The starting design was an antibody Fv of 226 residues, modelled against a largely helical face of ribonuclease VapC from Betaproteobacteria.

Target sequence: MIYLDTSFLTPLFREEATSAKVAAFLFRQTAGTLAVSKWTAVEFASLISRDVRMGALTSGQGRRLIAEFDSMVDASLVVLIPSGNDFDLAQEYVANFATQLRGPDALHLAVAHNNGVEFIATLDDGMLSAAKKLKVSARRVIR

Starting design: VH: QVQLVQSGAEVKKPGASVKVSCKAFGYNFTSHVIHWVRQAPGQGLEWVGWIVPDDGDTNYAQKFQGRVTMTRDTSISTAYMELSRLRSDDTAVYYCARSSPFFPILEIWGQGTMVTVSS VL: DIQMTQSPSSVSASVGDRVTIACRASESISKYLNWYQQRPGKAPQLLIYAASSLESGVPSRFSGSGSGTDFTLTINSLQPEDFATYYCQQFYTQHTTFGGGTKLEIK

All structures were computed, and the effect of each change on binding was likewise calculated, not measured. Numbering runs sequentially along each chain, without an antibody scheme. Binder residues are marked VH or VL, and unmarked residues belong to the target.

VH lay along the helix running from Ser19 to Arg28. VH Val33, VH His35, VH Trp50 and VH Pro104 surrounded Phe27, while VH Asp54 and VH Asp57 formed salt bridges with Lys21 and Arg28, respectively. From CDR-H3, VH Phe102 reached into a hydrophobic patch made of Leu9, Leu12, Leu26, Leu34, Met72 and Leu77. VL covered the loop at Ala31 and Gly32 and the helical stretch from Ser71 to Ala75. Each variant was built on and compared with the best design so far, called the reference.

With VL K31A and VL Y92T made together, binding was predicted to be poorer. VL Lys31 had hydrogen-bonded to the backbone of Asp74 and rested against Ala75, whereas VL Tyr92 had only grazed Thr30 and Ala31. The variant could not be placed reliably on the target, so its new contacts were unknown. Alanine lacks the reach and the polar tip of lysine, which made that loss a plausible cause, but the two mutations were not separated. The starting design remained the reference.

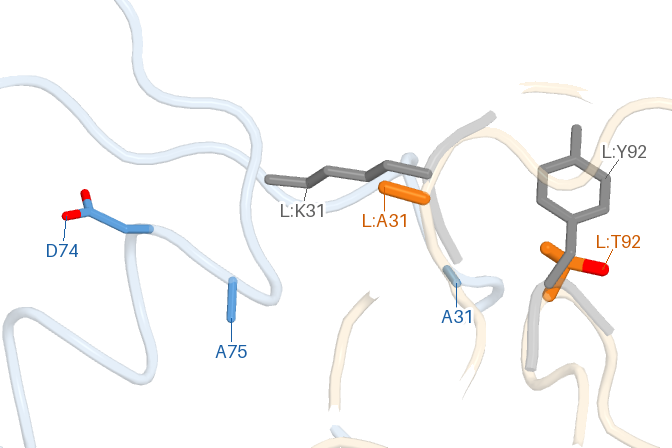
VL K31A and VL Y92T near Ala31, Asp74 and Ala75, with old side chains in gray, new ones in orange and target residues in blue. Each close-up shows one of several predicted models, with close polar atoms joined by dashes; only those that persist from model to model count as bonds in the text.

Against the reference, the variant carrying VH W50S and VH F102W lost on predicted affinity. Both mutations fell in the hydrophobic center of the interface, where VH Trp50 had leaned on Phe27 and VH Phe102 had occupied the leucine-rich patch. No dependable binding geometry emerged. Serine may have left Phe27 poorly covered, tryptophan may have been too bulky for the patch, or both. Neither mutation was kept.

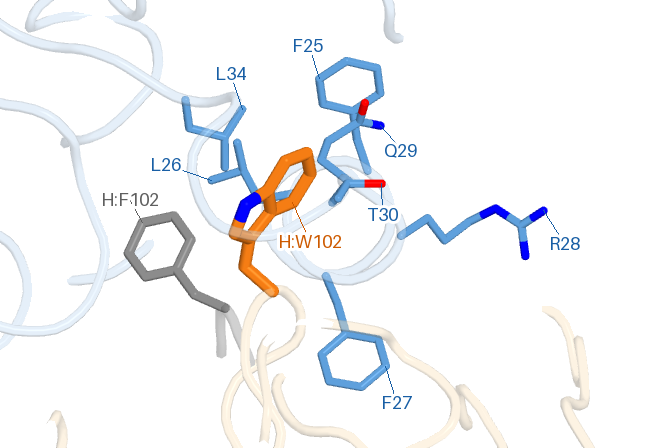
VH F102W, overlaid on the reference pose, with the target stretch from Phe25 to Thr30 and with Leu34.

For this binder, VH V52I helped predicted binding. The valine in CDR-H2 had packed against Ala24 alone, and isoleucine kept that contact while also reaching Phe27 and Arg28. These residues lie along one side of the helix, so the extra carbon probably filled a small gap over that surface without changing the branched, nonpolar character of the position. This variant became the reference.

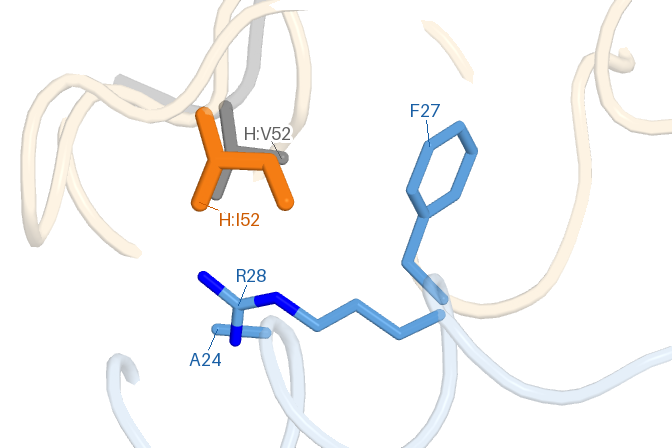
VH V52I beside Ala24, Phe27 and Arg28.

Applied to the reference, VL Y32R strongly disfavored binding in the model. The CDR-L1 tyrosine had lain against Ala31 and Gly32 and made a hydrogen bond to the Gly32 backbone. With arginine there, the position of the Fv on the target was uncertain. A loop of such small residues exposes its backbone to a flat ring, and a flexible, charged side chain was presumably a poor substitute. The tyrosine stayed.

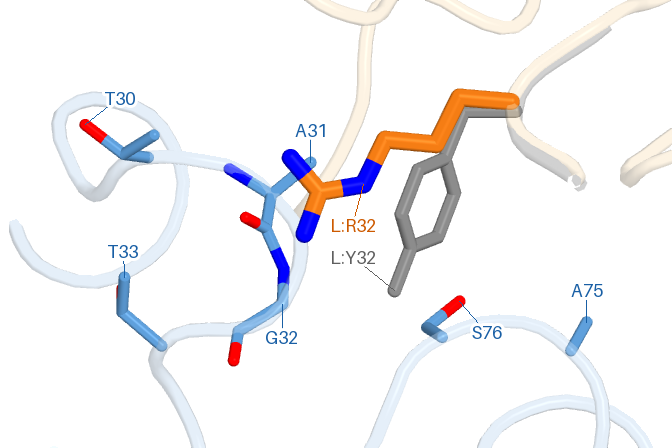
VL Y32R, overlaid on the reference pose, with the loop from Thr30 to Thr33 and with Ala75 and Ser76.

The double mutant VH W50V and VH D54F was expected to bind about as well as the reference. Valine at VH position 50 made no consistent contact, giving up the packing of tryptophan on Phe27. At VH position 54, aspartate had touched Ala20 and paired with Lys21, while phenylalanine lay across Ala20, Lys21 and Ala24. This variant alone could not distinguish two harmless changes from a gain cancelling a loss. The reference was unchanged.

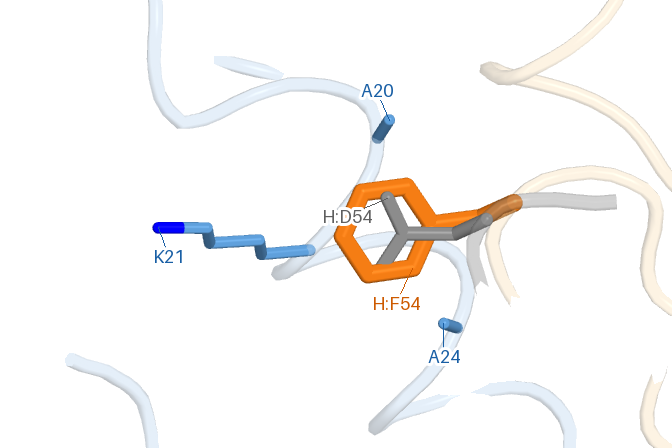
VH D54F in the double mutant, with Ala20, Lys21 and Ala24.

The variant with only VH D54F, set against the reference, was a stronger predicted binder. The salt bridge to Lys21 gave way to packing on Ala20 and Lys21, and elsewhere VH Phe103 picked up Thr30. An alanine methyl group and the hydrocarbon stem of a lysine offer a nonpolar surface, and covering it was apparently worth more than the ion pair. The comparison also implied that VH W50V had offset this gain in the preceding variant. VH D54F was carried forward, with VH Trp50 intact.

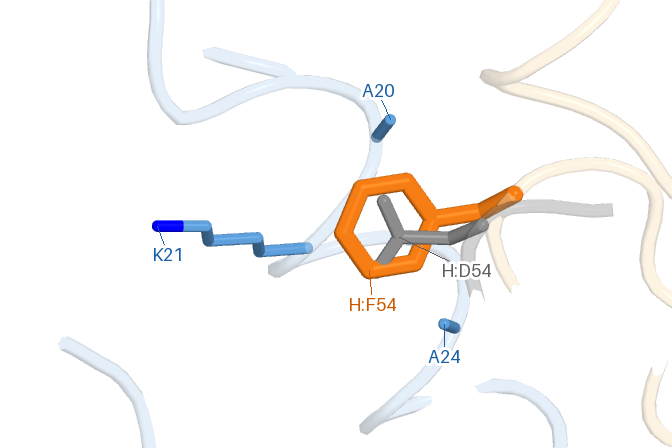
VH D54F as a single mutation, with Ala20, Lys21 and Ala24.

When VH S100E was introduced, computed binding was poorer. This CDR-H3 serine had only brushed Phe27, and glutamate found no lasting partner. VH Phe103 lost Thr30, although VL Tyr32 gained Ser76 and VL Tyr92 gained packing and a backbone hydrogen bond with Ala31. Those shifts did not clearly explain the result. One possibility was the cost of holding an unpaired charge near the hydrophobic center. The serine was retained.

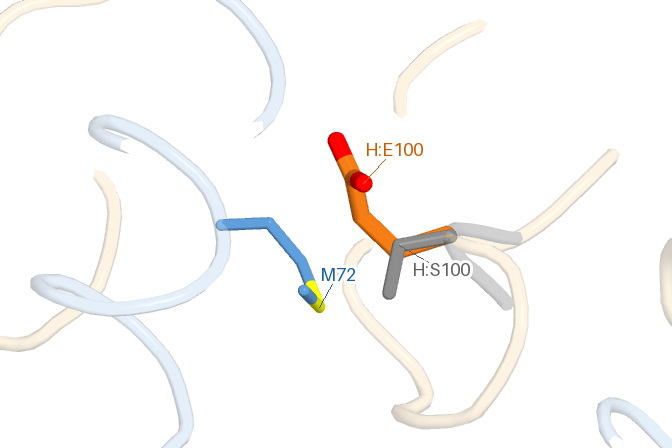
VH S100E shown with Met72.

Compared with the reference, the variant combining VH S31V and VL F91Y won on predicted affinity. VH Ser31 had skimmed Glu15, Ser19, Ala20 and Ala23, and valine settled firmly against Ser19 and Ala20. VL Phe91 had made only glancing contact with Ala31 and Ala75, and tyrosine, with its added hydroxyl, hydrogen-bonded to the Ala75 backbone. VL Tyr92 and VL Gln94 also gained packing on Ala31 and Arg28, respectively, while VL Ala50 eased away from Ala75. Each mutation turned a marginal contact into a definite one, so either could have contributed. Both entered the reference.

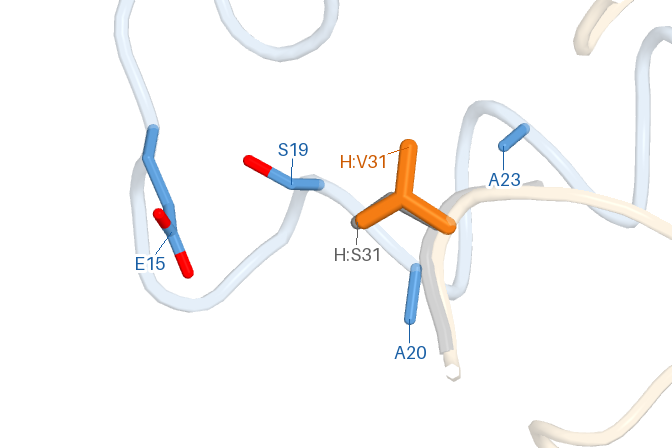
VH S31V with Glu15, Ser19, Ala20 and Ala23.

The combination of VH V31G, VH D55K and VH F102S hindered modelled binding. Glycine gave up the packing of valine on Ser19 and Ala20. VH Asp55 formed a salt bridge with Arg28 in the reference, and lysine, which shares the charge of arginine, held no stable contact. Serine at VH position 102 scarcely reached the patch where phenylalanine had engaged Leu9, Leu12, Leu26, Met72 and Ser76. The hydrogen bond from VH Asn28 to Glu15 also disappeared. With so many plausible losses, no single mutation could be blamed, and all three were dropped.

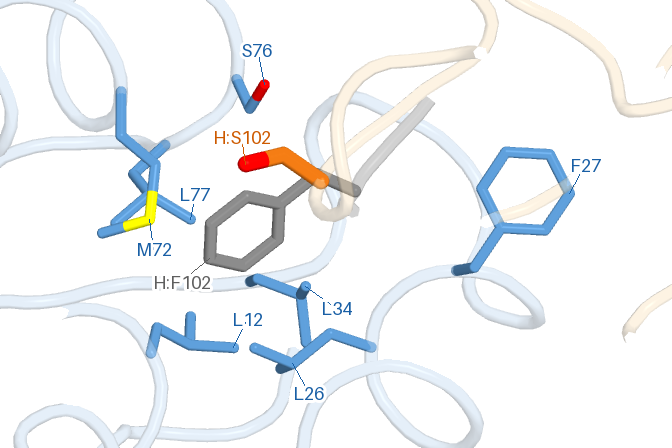
VH F102S among Leu12, Leu26, Phe27, Leu34, Met72, Ser76 and Leu77.

Applied alone to the reference, VH F102I was predicted to be binding-neutral. Isoleucine no longer reached Leu9 but preserved the contacts with Leu12, Leu26, Met72 and Ser76. The patch therefore seemed to accept a sizeable hydrophobic side chain whether or not it was aromatic. The reference kept its phenylalanine at this step.

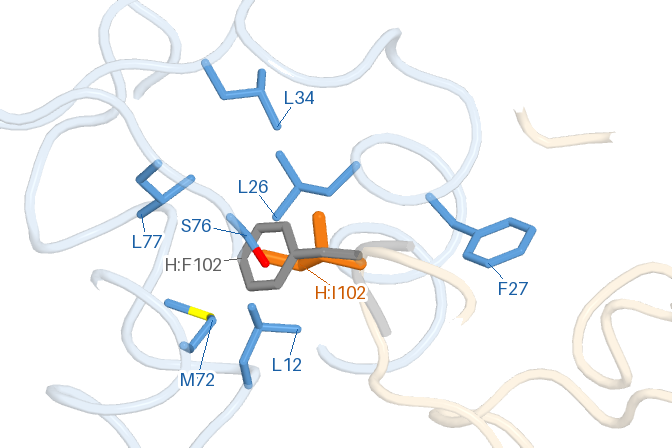
VH F102I among Leu12, Leu26, Phe27, Leu34, Met72, Ser76 and Leu77.

The VH D55Q mutant was expected to bind less avidly than the reference. Glutamine still reached Arg28, but through a neutral hydrogen bond in place of the salt bridge, and renewed packing of VH Ile52 on Ala24 did not make up the difference. This suggested that the negative charge itself mattered. Two adjacent aspartates had thus behaved differently: the one facing Lys21 could be profitably exchanged for a ring, while the one facing Arg28 was worth keeping.

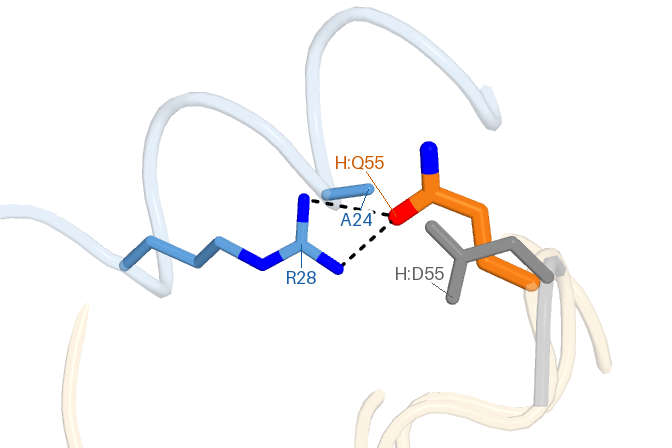
VH D55Q with Ala24 and Arg28.

The variant carrying VH V33P, VH F102I and VH F103S, set against the reference, was a far stronger predicted binder. Proline packed on Phe27 as valine had. Isoleucine contacted Leu26, Met72, Ser76 and Leu77, without the reach of phenylalanine to Leu9 and Leu12. At VH position 103, a ring lying on Thr30, Ala31 and Ser76 was replaced by a serine hydrogen-bonded to Ser76. Elsewhere VH Pro101 gained Met72 and VH Ile52 gained Ala24, while VL Tyr92 and VL Gln94 lost their packing on Ala31 and Arg28.

Because VH F102I alone had been neutral, the gain probably came from one or both of the other mutations, or from the three acting together. Proline may have stiffened CDR-H1, and smaller side chains may have let CDR-H3 seat more closely, though the contacts did not fully account for so large an effect. All three were carried forward.

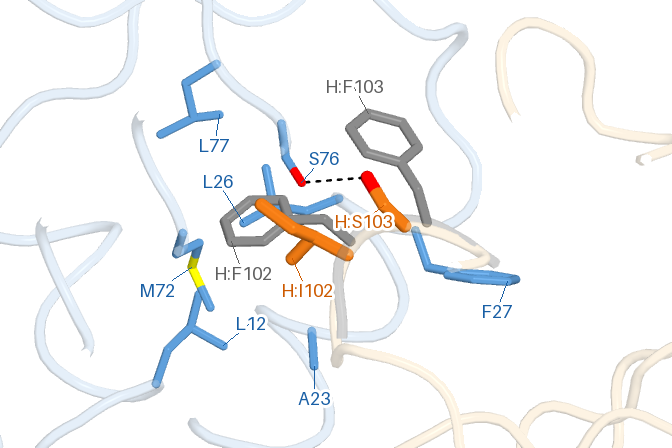
VH F102I and VH F103S with Leu12, Ala23, Leu26, Phe27, Met72, Ser76 and Leu77.

With VL A50E in place, binding was predicted to be poorer. The CDR-L2 alanine had sat just within reach of Asp74 and Ala75. Glutamate packed against both, but it brought its carboxylate close to that of Asp74, and the salt bridge that VL Lys31 made with Asp74 in the reference was lost. Charge repulsion probably outweighed the added contact, and the alanine stayed.

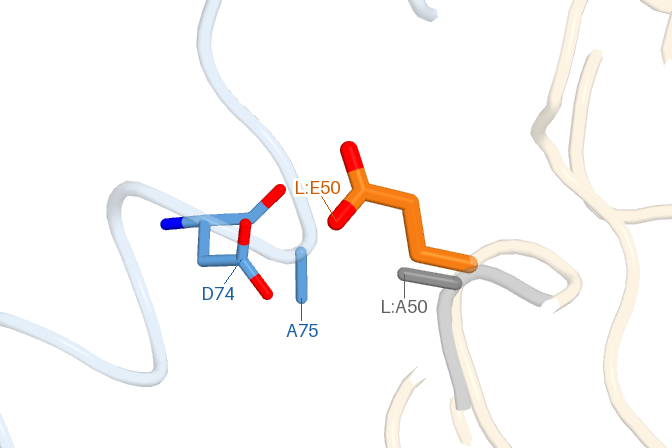
VL A50E beside Asp74 and Ala75.

Against the reference, the VL Y92L variant tied on computed affinity. Tyrosine had lightly touched Thr30 and Ala31, whereas leucine packed on Ala31 and formed a backbone-to-backbone hydrogen bond with it. VL Gln94 also regained its packing on Arg28. These additions brought no evident benefit, and since a backbone bond requires no particular side chain, the position may simply have been tolerant. The mutation was not adopted.

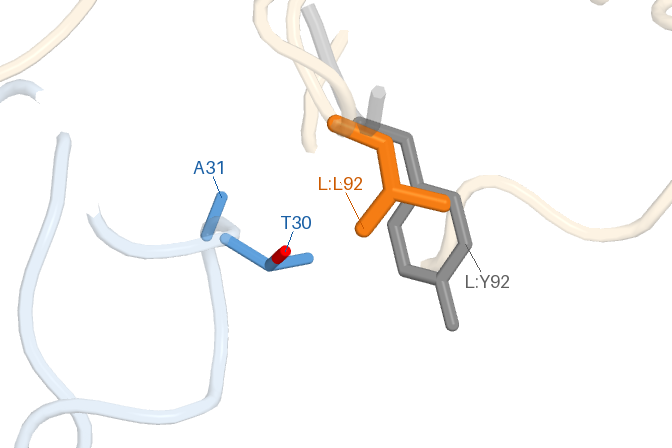
VL Y92L beside Thr30 and Ala31.

For this binder, VH I52D hindered predicted binding. Isoleucine had spanned Ala24, Phe27 and Arg28, while aspartate contacted only Arg28, forming a salt bridge with it. Among the shifts elsewhere, VH Asn28 lost its packing on Glu15 and VH Ile102 exchanged Leu77 for Leu12. Arg28 was already paired with VH Asp55 and VH Asp57, so another carboxylate probably added too little to repay the lost nonpolar cover. The isoleucine was retained.

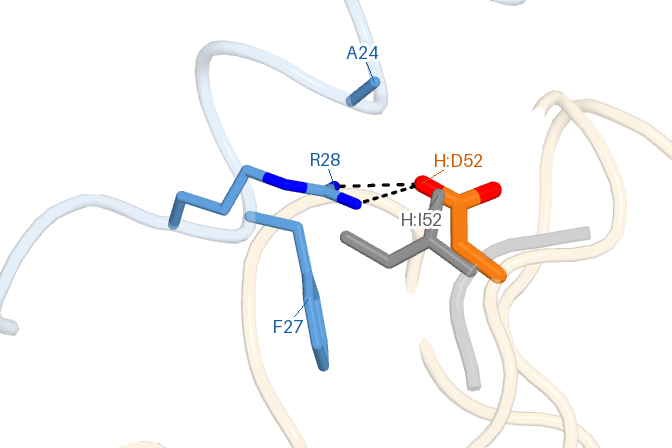
VH I52D beside Ala24, Phe27 and Arg28.

The best design overall carried S31V, V33P, V52I, D54F, F102I and F103S in VH, together with F91Y in VL. It was predicted to bind far better than the starting design, and its interface was modelled with confidence.

Final design: VH: QVQLVQSGAEVKKPGASVKVSCKAFGYNFTVHPIHWVRQAPGQGLEWVGWIIPFDGDTNYAQKFQGRVTMTRDTSISTAYMELSRLRSDDTAVYYCARSSPISPILEIWGQGTMVTVSS VL: DIQMTQSPSSVSASVGDRVTIACRASESISKYLNWYQQRPGKAPQLLIYAASSLESGVPSRFSGSGSGTDFTLTINSLQPEDFATYYCQQYYTQHTTFGGGTKLEIK

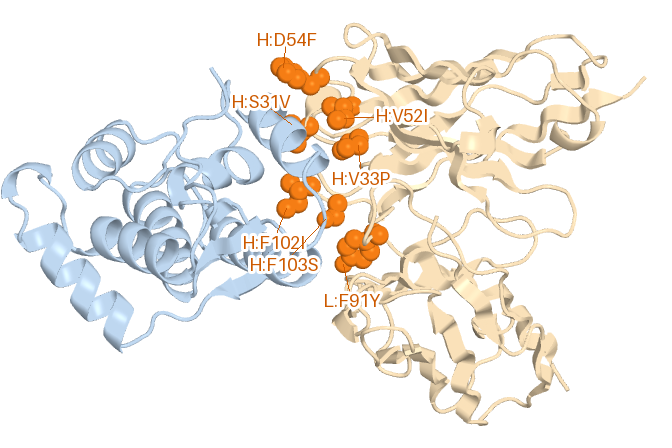
The whole final complex, with the target in pale blue, the binder in pale orange and the side chains that differ from the start as orange spheres.

Taken together, the predictions favored nonpolar cover along the helix from Ser19 to Arg28: tryptophan at VH 50 against Phe27, isoleucine at VH 52 across Ala24, Phe27 and Arg28, and phenylalanine at VH 54 over Ala20 and Lys21. The patch around Leu26 and Met72 accepted phenylalanine or isoleucine at VH 102. Proline at VH 33 and serine at VH 103 were favored as a set with that isoleucine, and valine at VH 31 as a pair with tyrosine at VL 91. Around this center, the preferred designs kept aspartate at VH 55 for Arg28, tyrosine at VL 32 on Ala31 and Gly32, and lysine at VL 31 beside Asp74.

What the predictions most consistently disfavored was new charge, whether an acid at VL 50 next to Asp74, an acid at VH 52 or VH 100 near Phe27, or arginine at VL 32. They also argued against shrinking VH Trp50 or neutralizing VH Asp55. On this face of VapC, they favored well-fitted nonpolar side chains on the helices, with the existing ion pairs to Arg28 and Asp74 left undisturbed.